Side-chain preferences of a nanobody designed against SdhE

The target is the FAD assembly factor SdhE from Pseudomonadota: MSGSMLSSAALDERRRRILFRAWRRGMREMDLVMGQFADANLPTMSESELDEFERLMEAPDPEVLAWIVGERPTPAVHDTPLFARIAAAPREARERANRDR

The starting binder is a nanobody (VHH): EVQLVESGGGLVQPGGSLRLSCAASGFKFYFFDFSWVRQAPGKGLEWVAVIDSDGSTTDYVDSVKGRFTISRDNAKKSLYLQMNSLRAEDTAVYYCARHFPWDPPEDVGGAVRGQGTLVTVSS

Structure prediction before any mutation:
């Protein structure tokens, strides 16, 4: 997968499809946010969390990005602990890159 | 309504000091890296300094190292530039600029910026 750091051989079929979709948003910012989160978290996400993640990927990417960066309020249906973790992923990726330098 | 509002510019003599501020609103301040960029009369934009989202990493253009200090206060959603030992060549309009954490800080053309604050260093 372009952009993916995670080997798909370690994932079941559902998780592999989610990983593919996460990196194919069509918007660079959202590819990075969703794809990096998926790389780091898909193996350990519950089925309920997978459902939430799939629903979030159905929303228009510019709106989701606006929620993540706080330019618009997050709709209640998406205002979940999982969403909070997704919004934190870019900082976590930055911190990991800084340690490896 | 993303807003970045610079302030603190003015007229100062060589060797003097100024502190610039940037007030941010309409977005999660702590999500972003920030930089100061400046535009001298008749010149293009020049990157001056950058600070990462938690304030732990900073960098500066060589011409201001040791004289300028970038800082941020995430609770107040504010960015600062302390400018000491000012020189005539520091005369410029100074802008604060917002960067996604994955964007390089030297890419000044694509960043969201405020309207700027004028610093004039003259006798």

The site is mostly helical. It includes a hydrophobic surface made of SdhE Leu32, Val33, Leu65, Ile68, Val69 and Pro90, a loop carrying Gly70 and Glu71, and the basic residues Arg28, Arg91 and Arg94. In the starting design, binder Phe31 and Phe32 in CDR1 and Phe100 and Trp102 in CDR3 cover the hydrophobic surface. Binder Asp33, Arg98 and Asp103 form salt bridges with target Arg94, Glu71 and Arg28, respectively.

Every structure and binding outcome here comes from computational prediction, not measurement. Numbering is sequential along each chain and follows no antibody scheme. All substitutions are in the binder, and each variant is made from and compared with the best design so far, called the reference.

Lys28Leu/Asp103Trp ranks far lower than the starting design. In the reference, Lys28 in CDR1 hydrogen bonds to the backbone of target Ile68 and lies along Ile68, Val69 and Gly70, while Asp103 in CDR3 pairs with target Arg28. Both substitutions replace a charged group with a hydrophobic one. The variant cannot be placed reliably on SdhE, so its new contacts are unknown, and this pair alone does not show which change is responsible.

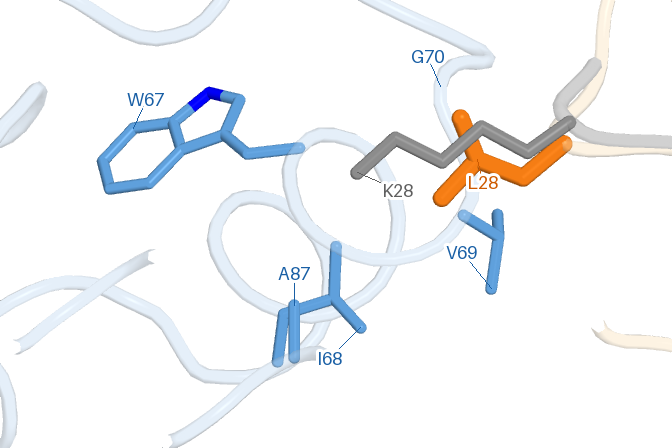
Lys28Leu overlaid on the reference pose near target Ile68, Val69 and Gly70, with the old side chain in gray, the new one in orange and target residues in blue. Throughout, dashed lines are the polar contacts of just the one model drawn; the text goes by what most predictions agree on, which may be fewer bonds.

Lys28Leu alone also underperforms badly in silico, again with no dependable binding pose. This substitution is therefore enough to cause a large drop. Leucine can mimic the greasy stem of lysine, but it has no amino group to donate a hydrogen bond to the backbone of target Ile68, which is probably the important loss.

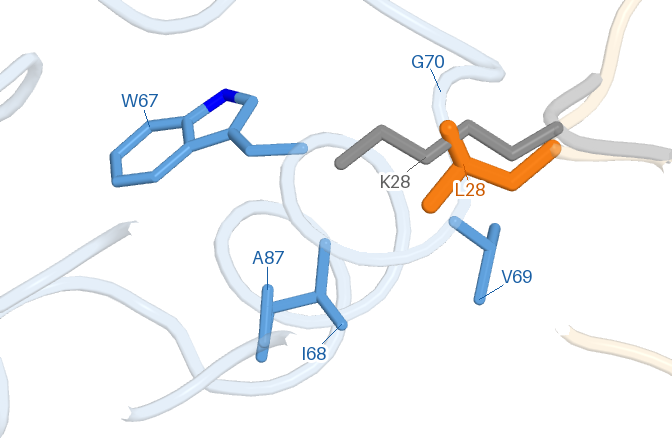
Lys28Leu superimposed on the reference pose, beside target Ile68, Val69 and Gly70.

Phe27Arg, in CDR1, is predicted to be severely damaging. Phe27 only grazes target Val69, Gly70 and Glu71, so its contacts do not explain why the model no longer settles on a complex. A phenylalanine here often supports the fold of CDR1 in nanobodies, and the effect may be indirect.

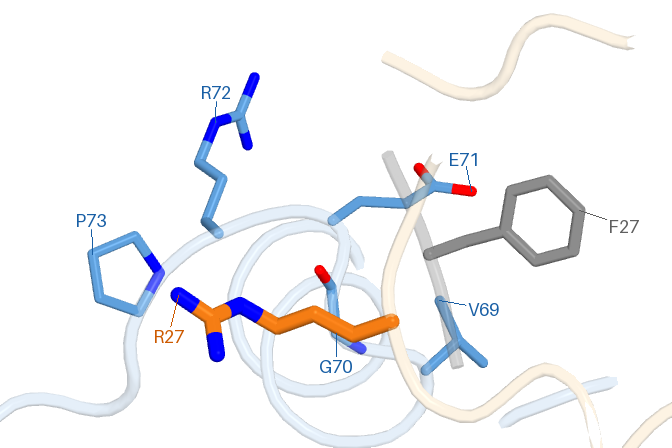
Phe27Arg overlaid on the reference pose, next to target Val69, Gly70 and Glu71.

Phe31Arg ranks far below the reference. The Phe31 ring rests against target Ile68, Val69 and Pro90, linking two parts of the hydrophobic surface, whereas the arginine variant has no trustworthy placement. A charged guanidinium group is presumably a poor match for these nonpolar neighbours.

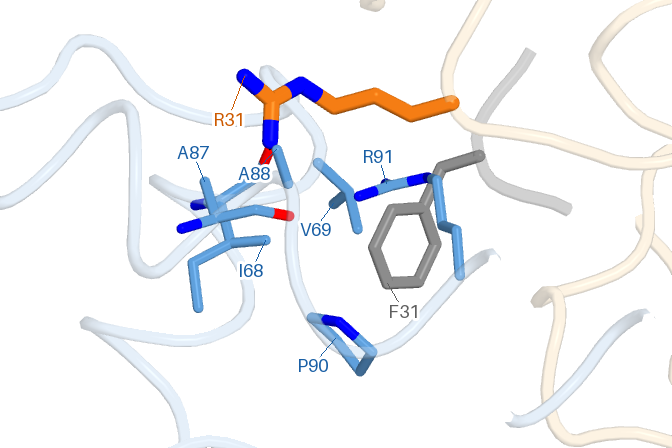
Phe31Arg among target Ile68, Val69, Pro90 and Arg91.

Ser53Asp, in CDR2, outperforms the starting design in silico. Serine hardly reaches target Arg91, but aspartate forms salt bridges with both Arg91 and Arg94 and sits against the latter. An unfavourable approach between binder Asp54 and target Glu95 also disappears. Better charge matching is the likely source of the gain, and this variant becomes the reference.

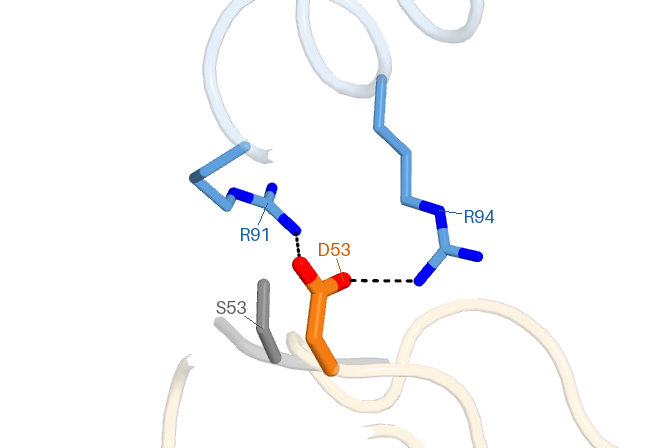
Ser53Asp with target Arg91 and Arg94.

Phe31Val/Trp102Phe ranks much lower than the new reference. Valine gives up the packing of Phe31 against target Ile68, Val69 and Pro90, retaining only a slight touch on Val69. Trp102 contacts target Arg28, Glu29, Leu32, Val33 and Pro90, while Phe102 meets Pro90, Ala93 and Arg94. The lost packing at position 31 is a plausible cause, though this variant cannot separate the two changes.

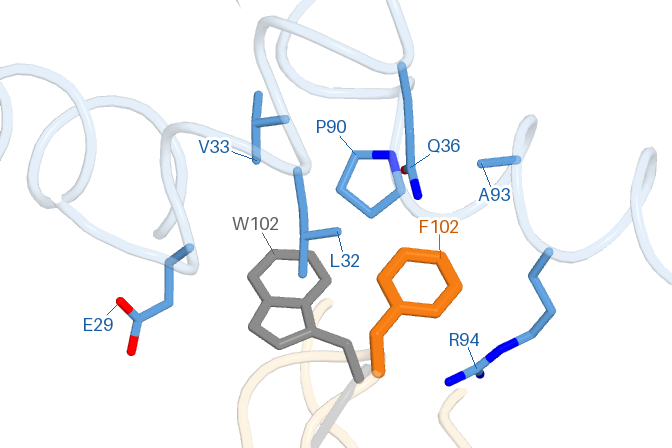
Trp102Phe with target Glu29, Leu32, Val33, Pro90, Ala93 and Arg94.

Asp33Tyr, in CDR1, is predicted to be strongly damaging. The salt bridge to target Arg94 gives way to simple packing, and the backbone hydrogen bond from binder Pro101 to that arginine is lost. Binder Asp52 picks up a salt bridge to Arg94 without rescuing the design, which suggests that the placement of the negative charge matters.

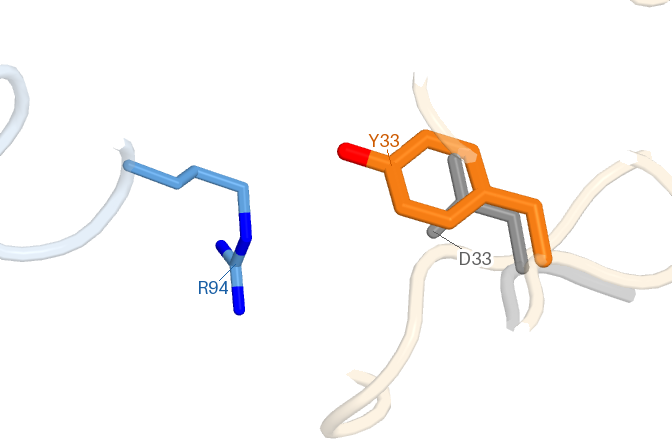
Asp33Tyr beside target Arg94.

Tyr30Asp/Pro104Asp is predicted to be advantageous, and both substitutions are carried forward. Neither position 30 in CDR1 nor position 104 in CDR3 makes a persistent target contact before or after, and binder Lys28 loses its packing against target Ile68 while keeping the hydrogen bond. The contacts do not explain the gain. Extra negative charge may suit this arginine-rich site, but neither substitution can be credited individually.

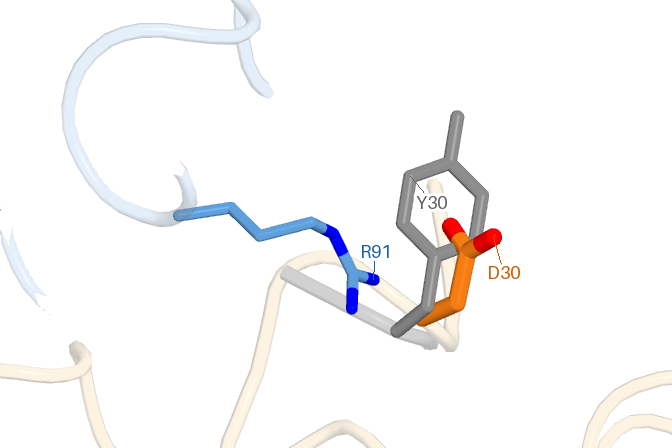
Tyr30Asp shown with target Arg91.

Asp53Ser/Pro101Leu ranks lower than this updated reference. Returning to serine removes the salt bridges from position 53 to target Arg91 and Arg94. In CDR3, Leu101 keeps the backbone hydrogen bond to target Arg94 and adds packing against Pro90, Arg91 and Arg94. The drop fits the earlier benefit of Asp53, although the leucine's own effect is unresolved.

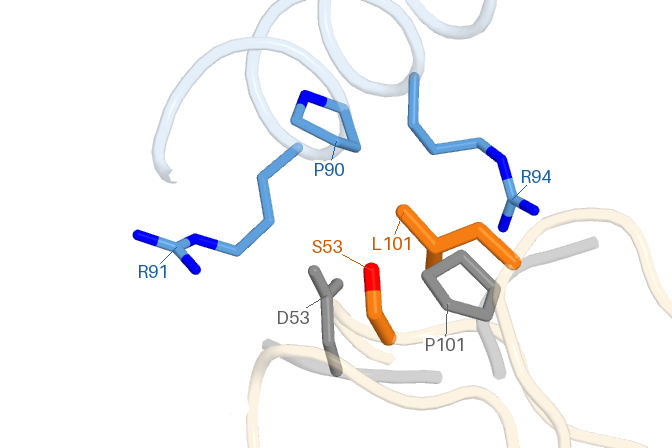
Pro101Leu and Asp53Ser with target Pro90, Arg91 and Arg94.

Phe27Arg/Lys28Ser underperforms the reference in silico. Both new residues contact and hydrogen bond with target Glu71, but the hydrogen bonds of Lys28 to target Ile68 and Val69 are gone. Farther away, binder Phe31 leaves target Pro90 and binder Asp53 loses its bridge to target Arg94. The new bonds apparently do not repay these losses. The drop is milder than for Phe27Arg alone, but the reference has changed, so serine cannot be assumed to compensate.

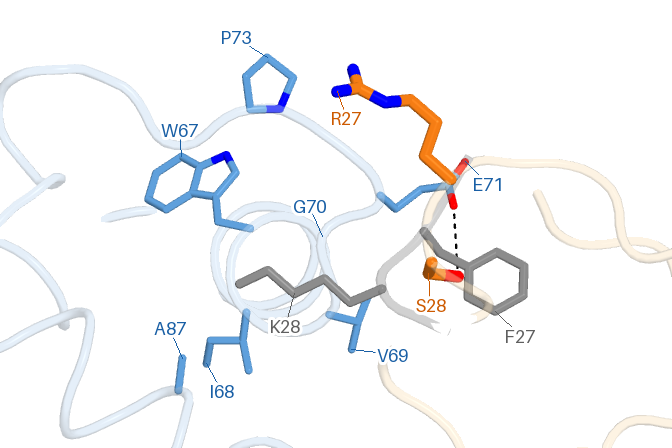
Lys28Ser and Phe27Arg along target Ile68, Val69, Gly70 and Glu71.

With Asp103Thr, the design ranks lower. Aspartate forms a salt bridge with target Arg28, whereas neutral threonine finds no lasting partner, and neighbouring binder Trp102 also loses contact with that arginine. The charge pair probably helps hold this stretch of CDR3 against SdhE.

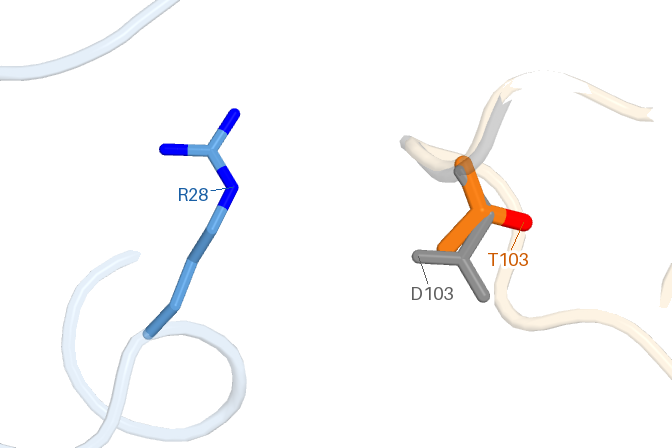
Asp103Thr beside target Arg28.

Lys28Val underperforms in silico by a wide margin. Valine preserves the backbone-to-backbone hydrogen bond and packing with target Val69, but loses the bond to Ile68 and the contact with Gly70. As with leucine, the likely problem is a side chain that lacks the reach and polar tip of lysine.

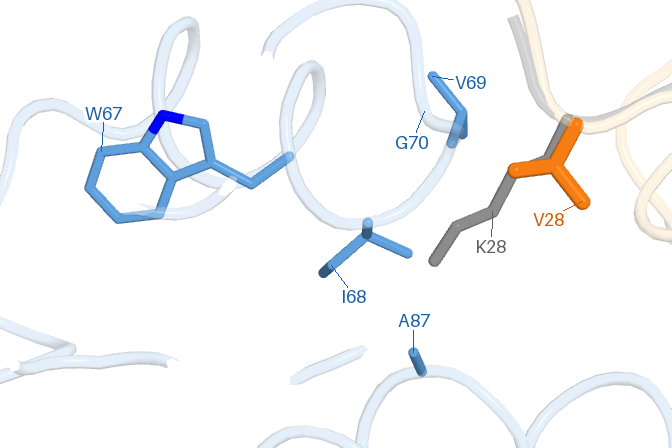
Lys28Val with target Ile68, Val69 and Gly70.

Phe32Met is predicted to be highly damaging. Both side chains lie against target Val69, so the visible differences are elsewhere. Binder Phe31 loses target Pro90, Asp53 loses its bridge to target Arg94, and Phe100 trades target Glu29 for Val69, while binder Asp33 and Pro101 gain contacts with target Arg91. The rigid ring may organize the surrounding loops in a way that flexible methionine cannot.

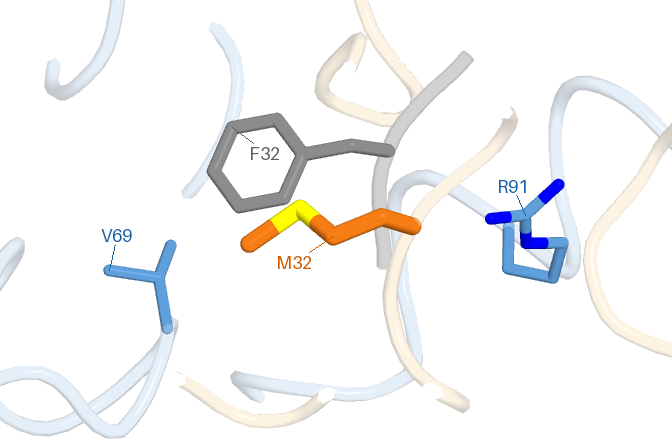
Phe32Met with target Val69 and Arg91.

Trp102Phe alone ranks higher and becomes the reference. The smaller ring keeps target Leu32 and Pro90, releases Arg28, Glu29 and Val33, and gains Ala93 and Arg94. Binder Phe100 now reaches target Leu32 and Val33, so the two rings seem to share the surface better, even though Pro101 loses its backbone hydrogen bond to target Arg94. This points to Phe31Val as the liability in Phe31Val/Trp102Phe, with the caveat that the backgrounds differ.

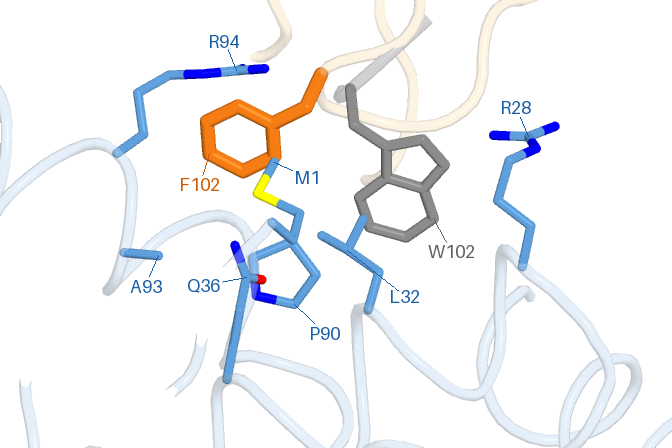
Trp102Phe among target Leu32, Pro90, Ala93 and Arg94.

Pro101Ile ranks far lower than the Phe102 reference. Proline rests on target Pro90, and isoleucine adds contacts with Arg91 and Arg94 along with a backbone hydrogen bond to Arg94. However, target Arg91 loses its packing with binder Asp53 and the salt bridge it makes with binder Asp54 in the reference, and binder Phe100 comes away from target Leu32. Proline's compact, constrained ring may be worth more than the added contacts.

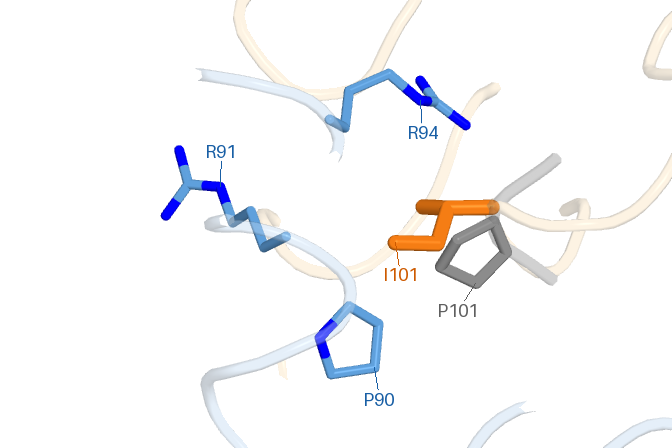
Pro101Ile facing target Pro90, Arg91 and Arg94.

Gly26Leu/Pro101Val is predicted to be very damaging. Position 26 in CDR1 only skims target Gly70 and Glu71 with either residue. Val101 keeps target Pro90 and adds Arg94, but binder Asp54, Phe100 and Phe102 lose target Arg91, Leu32 and Ala93, respectively. The resemblance to Pro101Ile suggests a similar disturbance, though replacing glycine could also strain CDR1.

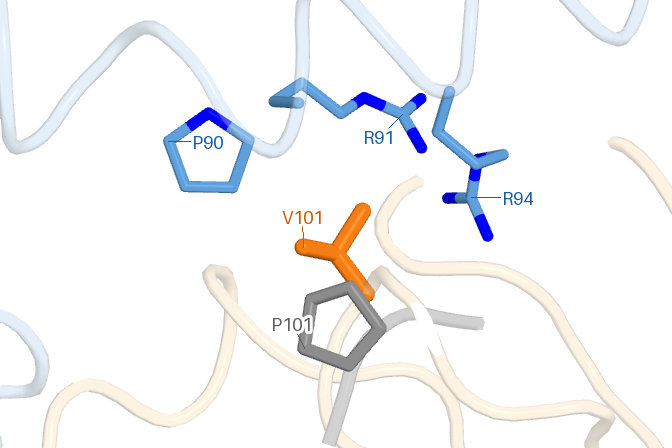
Pro101Val with target Pro90, Arg91 and Arg94.

Lys28Ile/Pro101Trp greatly underperforms in silico. Ile28 stays against target Val69 and Gly70 but lacks the hydrogen bond to Ile68. Trp101 adds contact with target Arg94, while binder Phe100 loses target Leu32 and Val33. Single substitutions at both positions already rank poorly, so either change, or both, could account for the result.

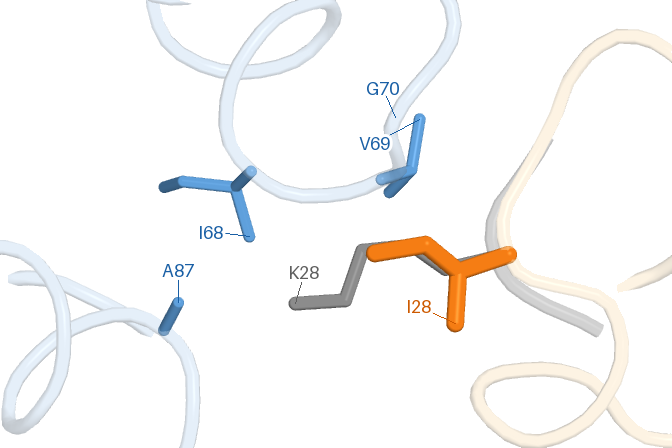
Lys28Ile beside target Ile68, Val69 and Gly70.

Asp53Thr/Ala111Ile ranks far below the reference. Threonine makes only marginal contact with target Arg94, and the salt bridges from position 53 to Arg91 and Arg94 vanish, as does the one from binder Asp54 to Arg91. Binder Phe100 and Phe102 also lose target Leu32 and Ala93, respectively. Position 111 in CDR3 has no stable target contact either way, so the missing charge is the more evident explanation, though it is not isolated.

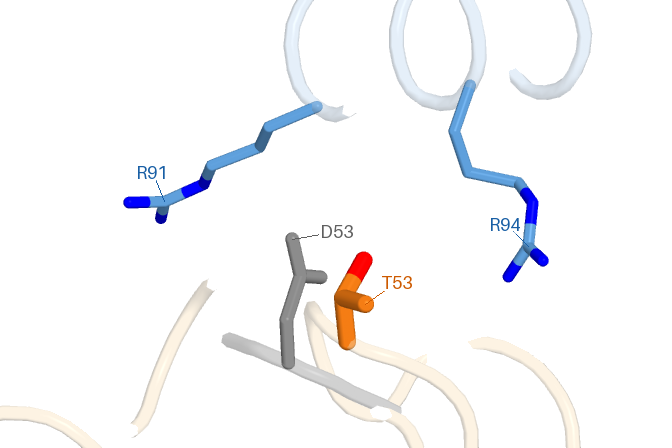
Asp53Thr with target Arg91 and Arg94.

Asp53Thr/Ala111Val is likewise predicted to be strongly damaging. Thr53 merely brushes target Arg91, Val111 makes no sustained contact with SdhE, and the same salt bridges and CDR3 packing are lost. This again suggests a preference for aspartate at position 53, but both variants enlarge Ala111, so an indirect effect on CDR3 remains possible.

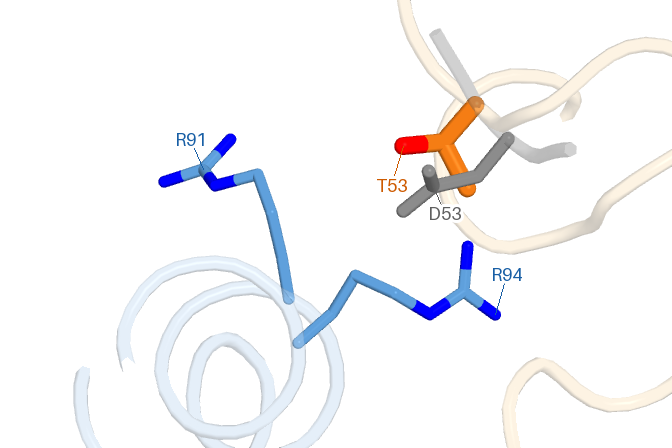
Asp53Thr, from the Asp53Thr/Ala111Val variant, with target Arg91 and Arg94.

The best design overall carries Tyr30Asp/Ser53Asp/Trp102Phe/Pro104Asp. It ranks far higher than the start, and its interface is predicted with confidence.

Its sequence is: EVQLVESGGGLVQPGGSLRLSCAASGFKFDFFDFSWVRQAPGKGLEWVAVIDDDGSTTDYVDSVKGRFTISRDNAKKSLYLQMNSLRAEDTAVYYCARHFPFDDPEDVGGAVRGQGTLVTVSS

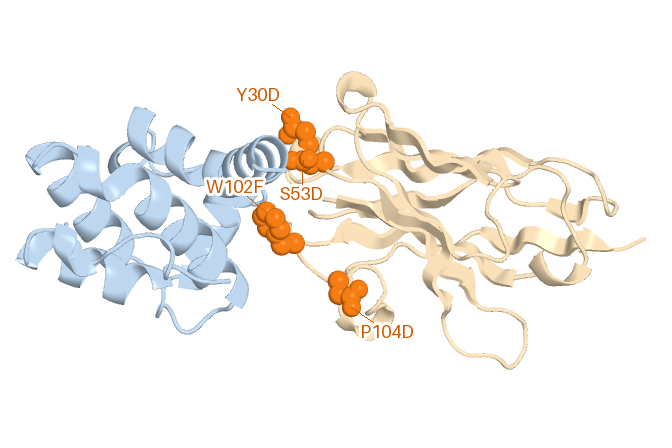
The whole final complex, with SdhE in pale blue, the nanobody in pale orange and the side chains that differ from the start as orange spheres.

Against SdhE, the predictions favor a binder with an aromatic centre and well-placed charges around it. Phenylalanines at binder positions 31 and 32 together cover target Ile68, Val69 and Pro90, while those at 100 and 102 cover target Leu32, Val33, Leu65, Pro90 and Ala93. Phenylalanine is preferred to tryptophan at 102, and proline is favored at 101. At binder position 28 the preference is for lysine, whose long side chain can hydrogen bond to the backbone of target Ile68.

For the target's arginines, the predictions favor aspartates: binder Asp33 for Arg94, Asp53 for Arg91 and Arg94, and Asp103 for Arg28. Binder Asp54 pairs with target Arg91, and binder Arg98 and Val2 meet target Glu71, although these positions are not varied here. Aspartates at binder positions 30 and 104 are favored as a pair without steady contact. The changes to avoid are hydrophobic replacements for binder Lys28, arginine at 27, loss of the rings at 31 and 32, neutral replacements for the salt-bridging aspartates, and bulkier residues at 101, even when they add contacts of their own.